Q: The target is a DUF6504 domain-containing protein from Eubacteriales.

Target sequence: MSKLIDKPIKVQVSGTLNASIPNPVAFRYRDSTFAIRVVEEWKDTGEWWNDEAEKIFYRVAAASPPDDDGRAGARLFEIYQDTRTKRWYLYKAYD

Starting nanobody sequence: QVQLQESGGGSVQAGGSLTLSCAASGYTSSIDLMGWFRQAPGKENEGVAAIEIKSGGTTYADSVKGRFTISRDNAKDTVYLRMNSLKPEDTAIYYCASFADEPDSFELKAYWGQGTQVTVSS

Computed backbone of the complex, before any changes:
Amino acid sequence: MSKLIDKPIKVQVSGTLNASIPNPVAFRYRDSTFAIRVVEEWKDTGEWWNDEAEKIFYRVAAASPPDDDGRAGARLFEIYQDTRTKRWYLYKAYD
Amino acid sequence: QVQLQESGGGSVQAGGSLTLSCAASGYTSSIDLMGWFRQAPGKENEGVAAIEIKSGGTTYADSVKGRFTISRDNAKDTVYLRMNSLKPEDTAIYYCASFADEPDSFELKAYWGQGTQVTVSS
Repeated sequence: MSKLIDKPIKVQVSGTLNASIPNPVAFRYRDSTFAIRVVEEWKDTGEWWNDEAEKIFYRVAAASPPDDDGRAGARLFEIYQDTRTKRWYLYKAYD
Repeated sequence: QVQLQESGGGSVQAGGSLTLSCAASGYTSSIDLMGWFRQAPGKENEGVAAIEIKSGGTTYADSVKGRFTISRDNAKDTVYLRMNSLKPEDTAIYYCASFADEPDSFELKAYWGQGTQVTVSS
């Protein structure tokens, strides 16, 4: 299952030798900071006729807190950067 | 405001082990996440392992799962990366990083160490 969130987040990107797009490595949402690995990225041109900027989407794997059984898991998220404003948003969270 | 000091790097033969340390000082109470990143020549910087400070939750790159363990000494603001079964592909500069929220910024506040070289020879 996935939940649409679409809320602003803070992201740290890493430096790269040959990156054409940002390489996010961590983000903070509410009270939690997640280390992430990018699994997939893609661009969405947006609704330019409605003044929407191009967005870069990332599907990322992140650490999750241990559950009641003490198992730590990985969660999948989709985050994006608005390429005009350079702001980042948490788009979806998967279970 | 946060200083990170890595130690423990060096040279080892394939199959060997090393433990890296990263000691944090300064305003360490604001740190939410600490981790290790590495950069090999001609490659992008990649995350290796990270630990969430309050929960203890850990994450690992697929290439190091089962071989590397990140841990934390609660009393010393220090994280460790125990690296076992080292391979030549693990050769890189390893950087410690810490991440904290800063209210006046779009970006997560990150502090990076200077890096420590790990060389694994066959």

A: All structures and outcomes here are computed predictions, with no experimental confirmation.

Q: Numbering sequentially along each chain, what comes of changing the nanobody's T to I at position 59 and F to N at position 99?

A: Predicted affinity increases, and this becomes the working design. The starting nanobody has no reliable placement on the target, but now its I59, in CDR2, rests against target A35, I36 and R37. N99, in CDR3, only grazes target R28 and T33. Either change could be responsible.

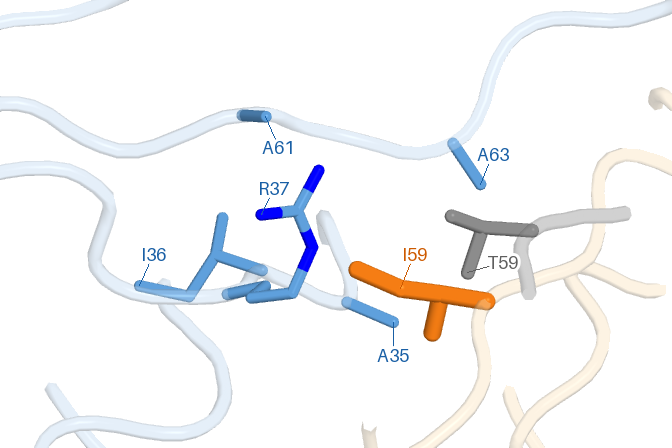
T to I at position 59, with the old side chain gray, the new one orange and target residues, including A35, I36 and R37, blue. Each close-up shows one of several predicted models, with close polar atoms joined by dashes; a bond that most other predictions lack is treated as absent in the text.

Q: What about D to E at position 32 with E to V at position 52?

A: The pair ranks lower and is dropped. In the working design, CDR1's D32 forms a salt bridge with target R28 and a hydrogen bond to target T33, while CDR2's E52 hydrogen-bonds to the target backbone at A35. The variant cannot be placed confidently, and this round cannot separate the two changes.

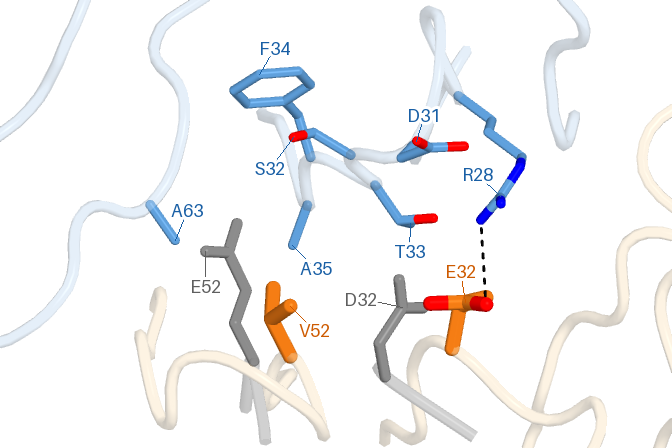
D to E at position 32 and E to V at position 52, near target R28, T33 and A35.

Q: And G to N at position 57?

A: The nanobody is predicted to bind more tightly, so N57 stays. Glycine at this CDR2 position hardly reaches target A63, S64 and P65. Asparagine lies against all three, probably filling space beside that loop.

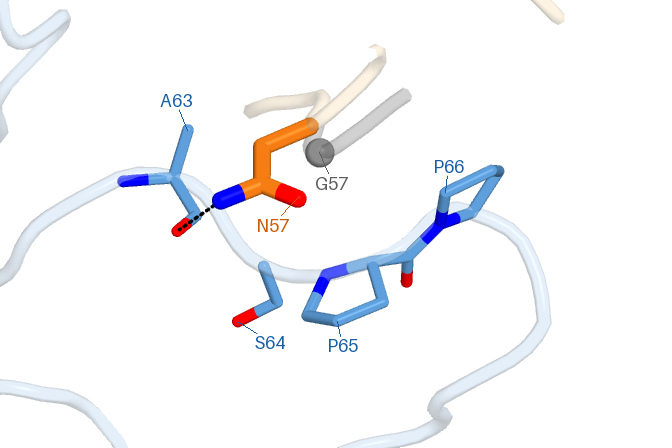
G to N at position 57, beside target A63, S64 and P65.

Q: Next door, what does T to V at position 58 do?

A: Predicted binding is stronger, and V58 is carried forward. Its backbone keeps a hydrogen bond to the backbone of target S64, and it gains contact with target P66. Replacing a hydroxyl with a methyl plausibly suits that nonpolar proline ring.

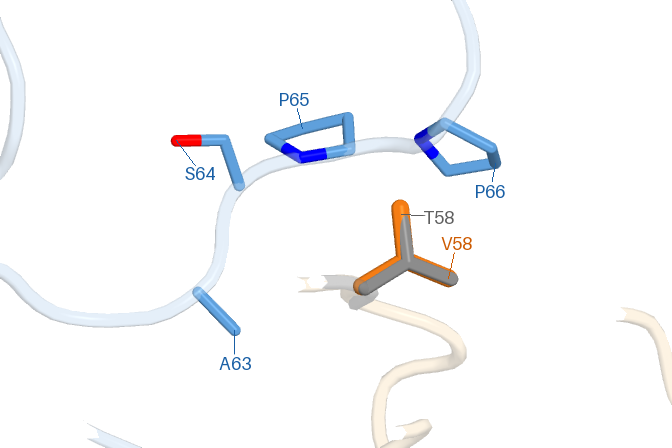
T to V at position 58, with target S64 and P66.

Q: How does P to R at position 103 fare?

A: The predicted effect is negative, so proline stays. Either residue at this CDR3 position only brushes target K10. Elsewhere, binder D101 gains contact with that lysine, while binder K54 loses a hydrogen bond to the target's D31 backbone and a like-charge encounter with target R28. These mixed shifts give no clear explanation.

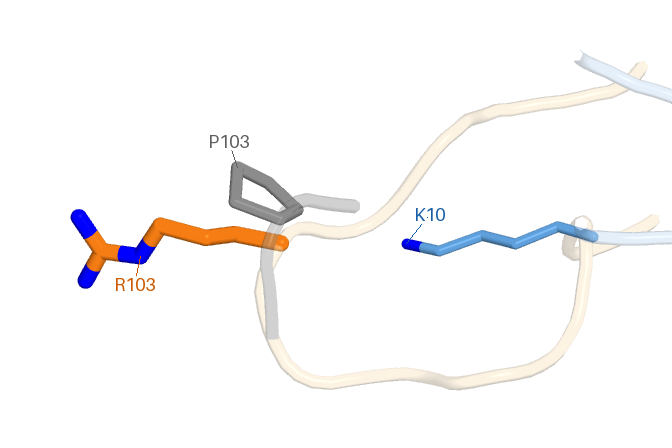
P to R at position 103, near target K10.

Q: What happens with D to S at position 32 and N to Y at position 99?

A: Predicted affinity decreases sharply, and neither is kept. The working design's D32 engages target R28 and T33, and its N99 by now hydrogen-bonds to target Q12. The variant has no dependable binding arrangement. Lost charge, added bulk or both could be the cause.

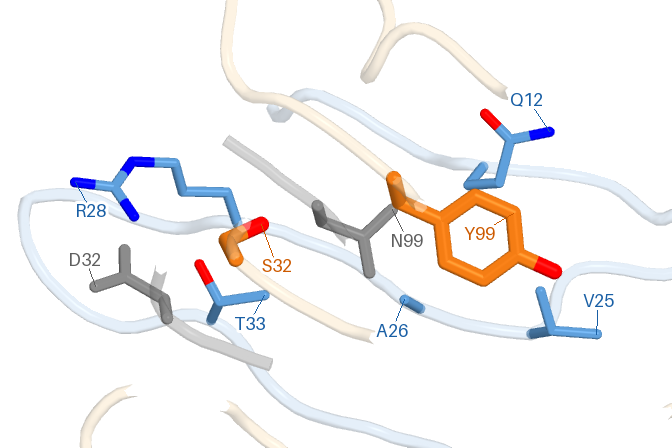
D to S at position 32 and N to Y at position 99, with target Q12, R28 and T33.

Q: And N to F at position 57 with S to D at position 105?

A: This ranks far lower, leaving the working design unchanged. Binder N57 normally sits against the target's A63 to P65 stretch, and the backbone of S105, in CDR3, hydrogen-bonds to target K10. With both replaced, placement becomes uncertain. Phenylalanine may be too large, but its effect is not isolated.

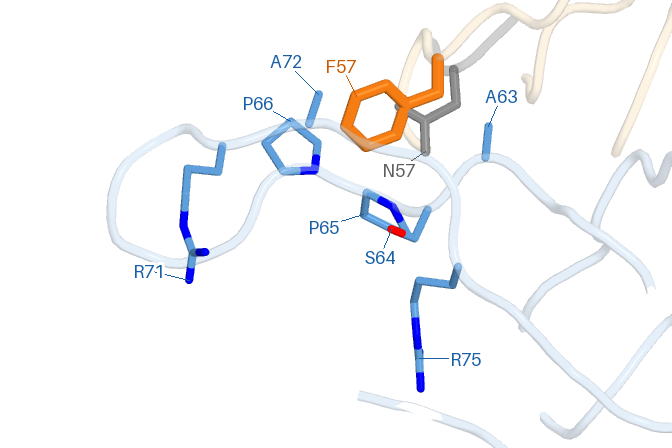
N to F at position 57, beside target A63, S64 and P65.

Q: What does E to L at position 52 do alone?

A: Predicted binding is much weaker, so E52 remains. Glutamate touches target A63 and hydrogen-bonds to the target's A35 backbone, whereas the leucine variant finds no convincing fit. Leucine's side chain cannot make that bond, and neither can the earlier valine's, suggesting that this position needs a hydrogen-bond acceptor.

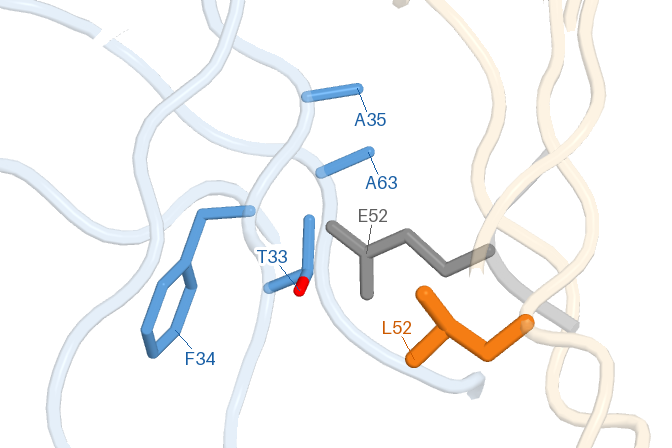
E to L at position 52, with target A35 and A63.

Q: How about N to A at position 57?

A: It ranks far lower and is discarded. Alanine still meets target A63, S64 and P65, but binder D32 loses its packing against target T33, as does binder E52 against target A63. Asparagine's size or polarity may help seat the neighboring parts of the interface.

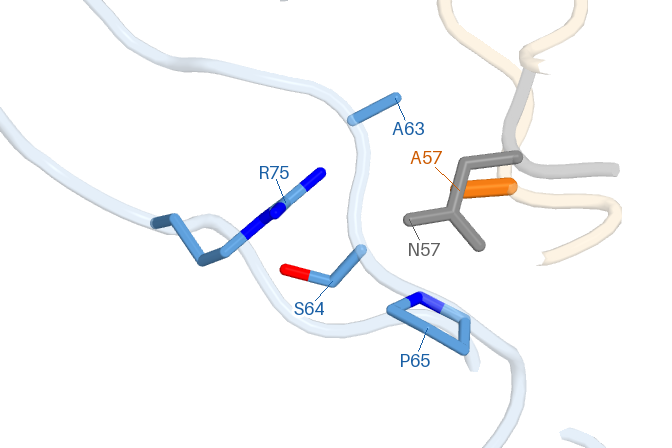
N to A at position 57, beside target A63, S64 and P65.

Q: What follows from N to I at position 99?

A: Predicted affinity increases, and I99 joins the working design. It trades a hydrogen bond to target Q12 for packing against that residue. Binder E44 and K54 lose hydrogen bonds to the target backbone at T16 and D31, respectively, and K54 no longer sits near the similarly charged target R28. Nonpolar contact, perhaps helped by less repulsion, appears to outweigh the lost bonds.

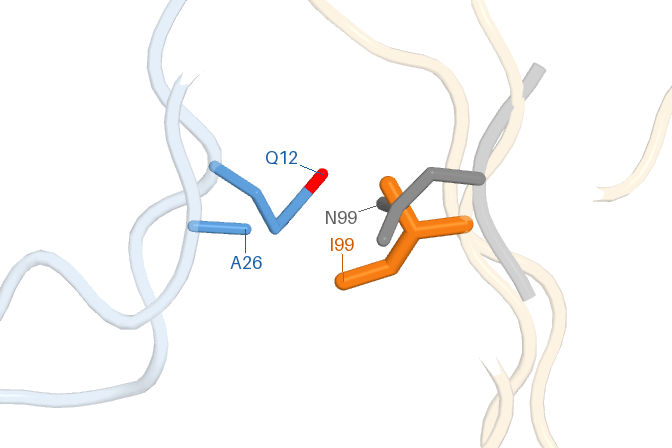
N to I at position 99, with target Q12 and A26.

Q: What of a round combining D to E at position 32 with F to I at position 106?

A: Predicted binding is about the same, and neither is adopted. E32 preserves aspartate's contacts with target R28 and T33. In CDR3, F106 leans on target R87, while I106 only skims target K10 and R87. Tolerance of E32 points to V52 as the likelier problem in the earlier pair, though the surrounding design differs.

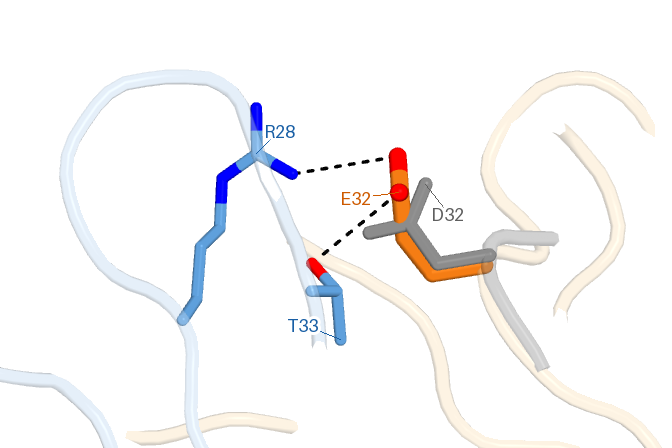
D to E at position 32, with target R28 and T33.

Q: And L to S at position 33?

A: The predicted effect is strongly negative, so leucine stays. L33, in CDR1, nestles against T33 and A35 on a target strand, and with serine no reliable complex emerges. A small polar side chain probably leaves that patch uncovered.

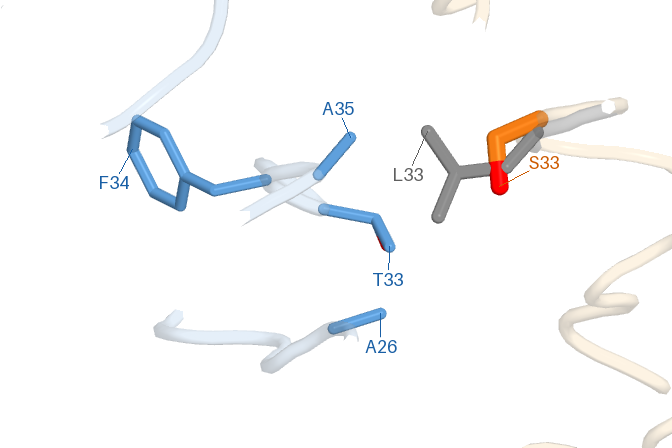
L to S at position 33, overlaid on the working design's pose near target T33 and A35.

Q: What about L to Q at position 33?

A: This is predicted to bind far more weakly and is also dropped. Leucine's contacts with target T33 and A35 again give way to an uncertain placement. Glutamine is nearer leucine's size, so the two results suggest that nonpolar character matters here.

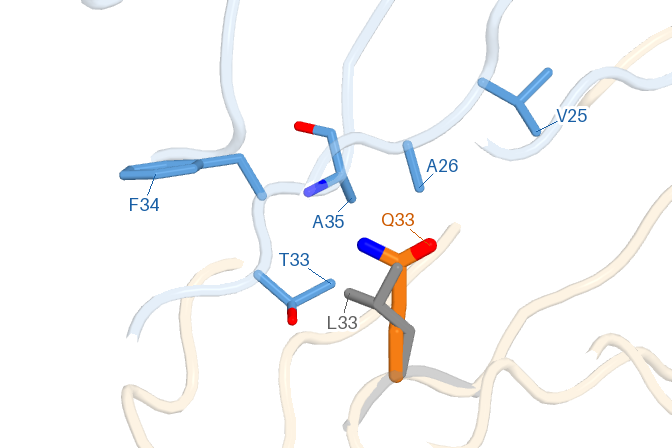
L to Q at position 33, overlaid on the working design's pose near target T33 and A35.

Q: What does F to I at position 106 do by itself?

A: Predicted affinity is essentially unchanged, and F106 stays. Exchanging the ring's contact with target R87 for light touches on target K10 and R87 seems to cost little.

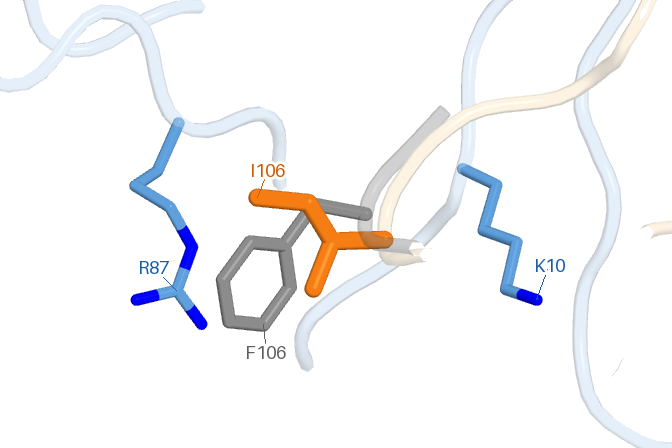
F to I at position 106, with target K10 and R87.

Q: And F to E at position 106?

A: It ranks about level and is not adopted. Glutamate replaces packing against target R87 with a salt bridge, while binder E44 loses its hydrogen bond to target T16. These may offset each other, or position 106 may simply contribute little.

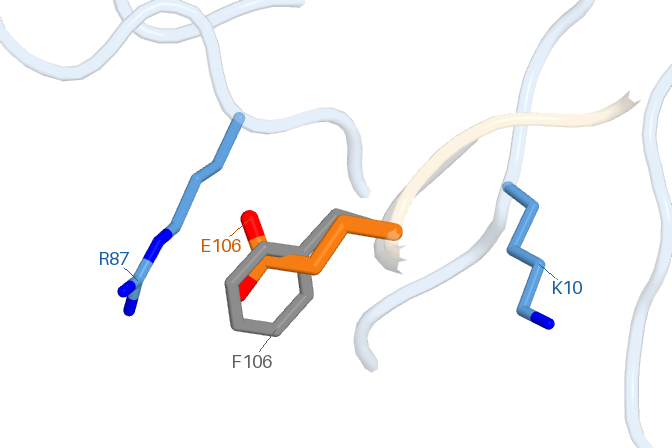
F to E at position 106, with target K10 and R87.

Q: How does I to H at position 99 fare?

A: Predicted binding is weaker, so I99 remains. Histidine keeps the contact with target Q12 and adds a hydrogen bond to it. Binder E44 and N45 gain hydrogen bonds to target T16 and S14, respectively, but binder D32 loses packing against target T33. As with asparagine, a polar side chain seems less suitable despite the extra bonds.

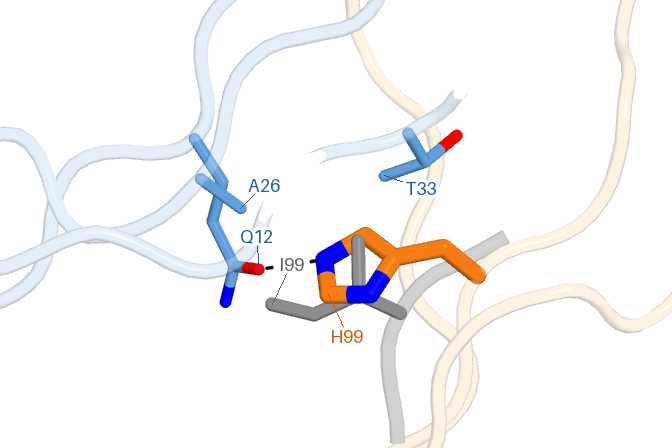
I to H at position 99, with target Q12, A26 and T33.

Q: Which design is best overall?

A: The one combining G to N at position 57, T to V at position 58, T to I at position 59 and F to I at position 99. It ranks far higher than the start and has a confidently predicted interface.

Final sequence: QVQLQESGGGSVQAGGSLTLSCAASGYTSSIDLMGWFRQAPGKENEGVAAIEIKSGNVIYADSVKGRFTISRDNAKDTVYLRMNSLKPEDTAIYYCASIADEPDSFELKAYWGQGTQVTVSS

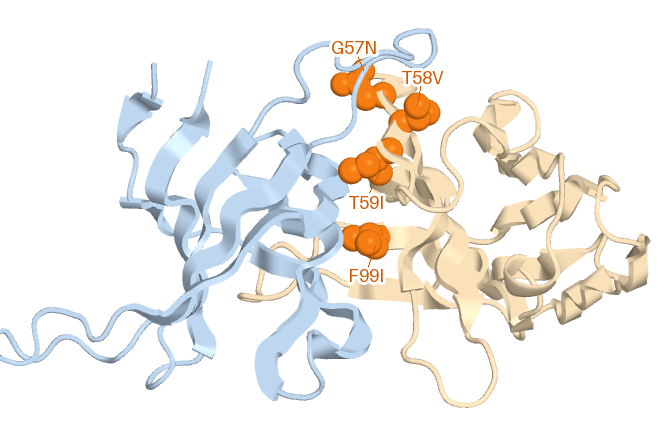
The final complex, with the target pale blue, the binder pale orange and side chains that differ from the start as orange spheres.

Q: What does this target want from a binder?

A: The predictions favor aliphatic side chains against its strands: binder L33 on target T33 and A35, I99 on target Q12, and I59 on target A35 to R37, though I59 is never tested alone. Along the target's A63 to P66 loop, they favor asparagine at binder position 57 and valine at 58.

They also favor keeping binder E52 for its bond to the target's A35 backbone, and accept either acidic residue at position 32, facing target R28. Binder D62 forms a modelled salt bridge with target R37, D101 does so with target K10 and R28, and L108 spans the strands bearing those two, but these binder positions go untested.

Position 106 tolerates aromatic, aliphatic or acidic residues. The predictions argue against polar residues at 33, leucine at 52, alanine at 57, arginine at 103, and giving up isoleucine at 99 for the sake of a hydrogen bond.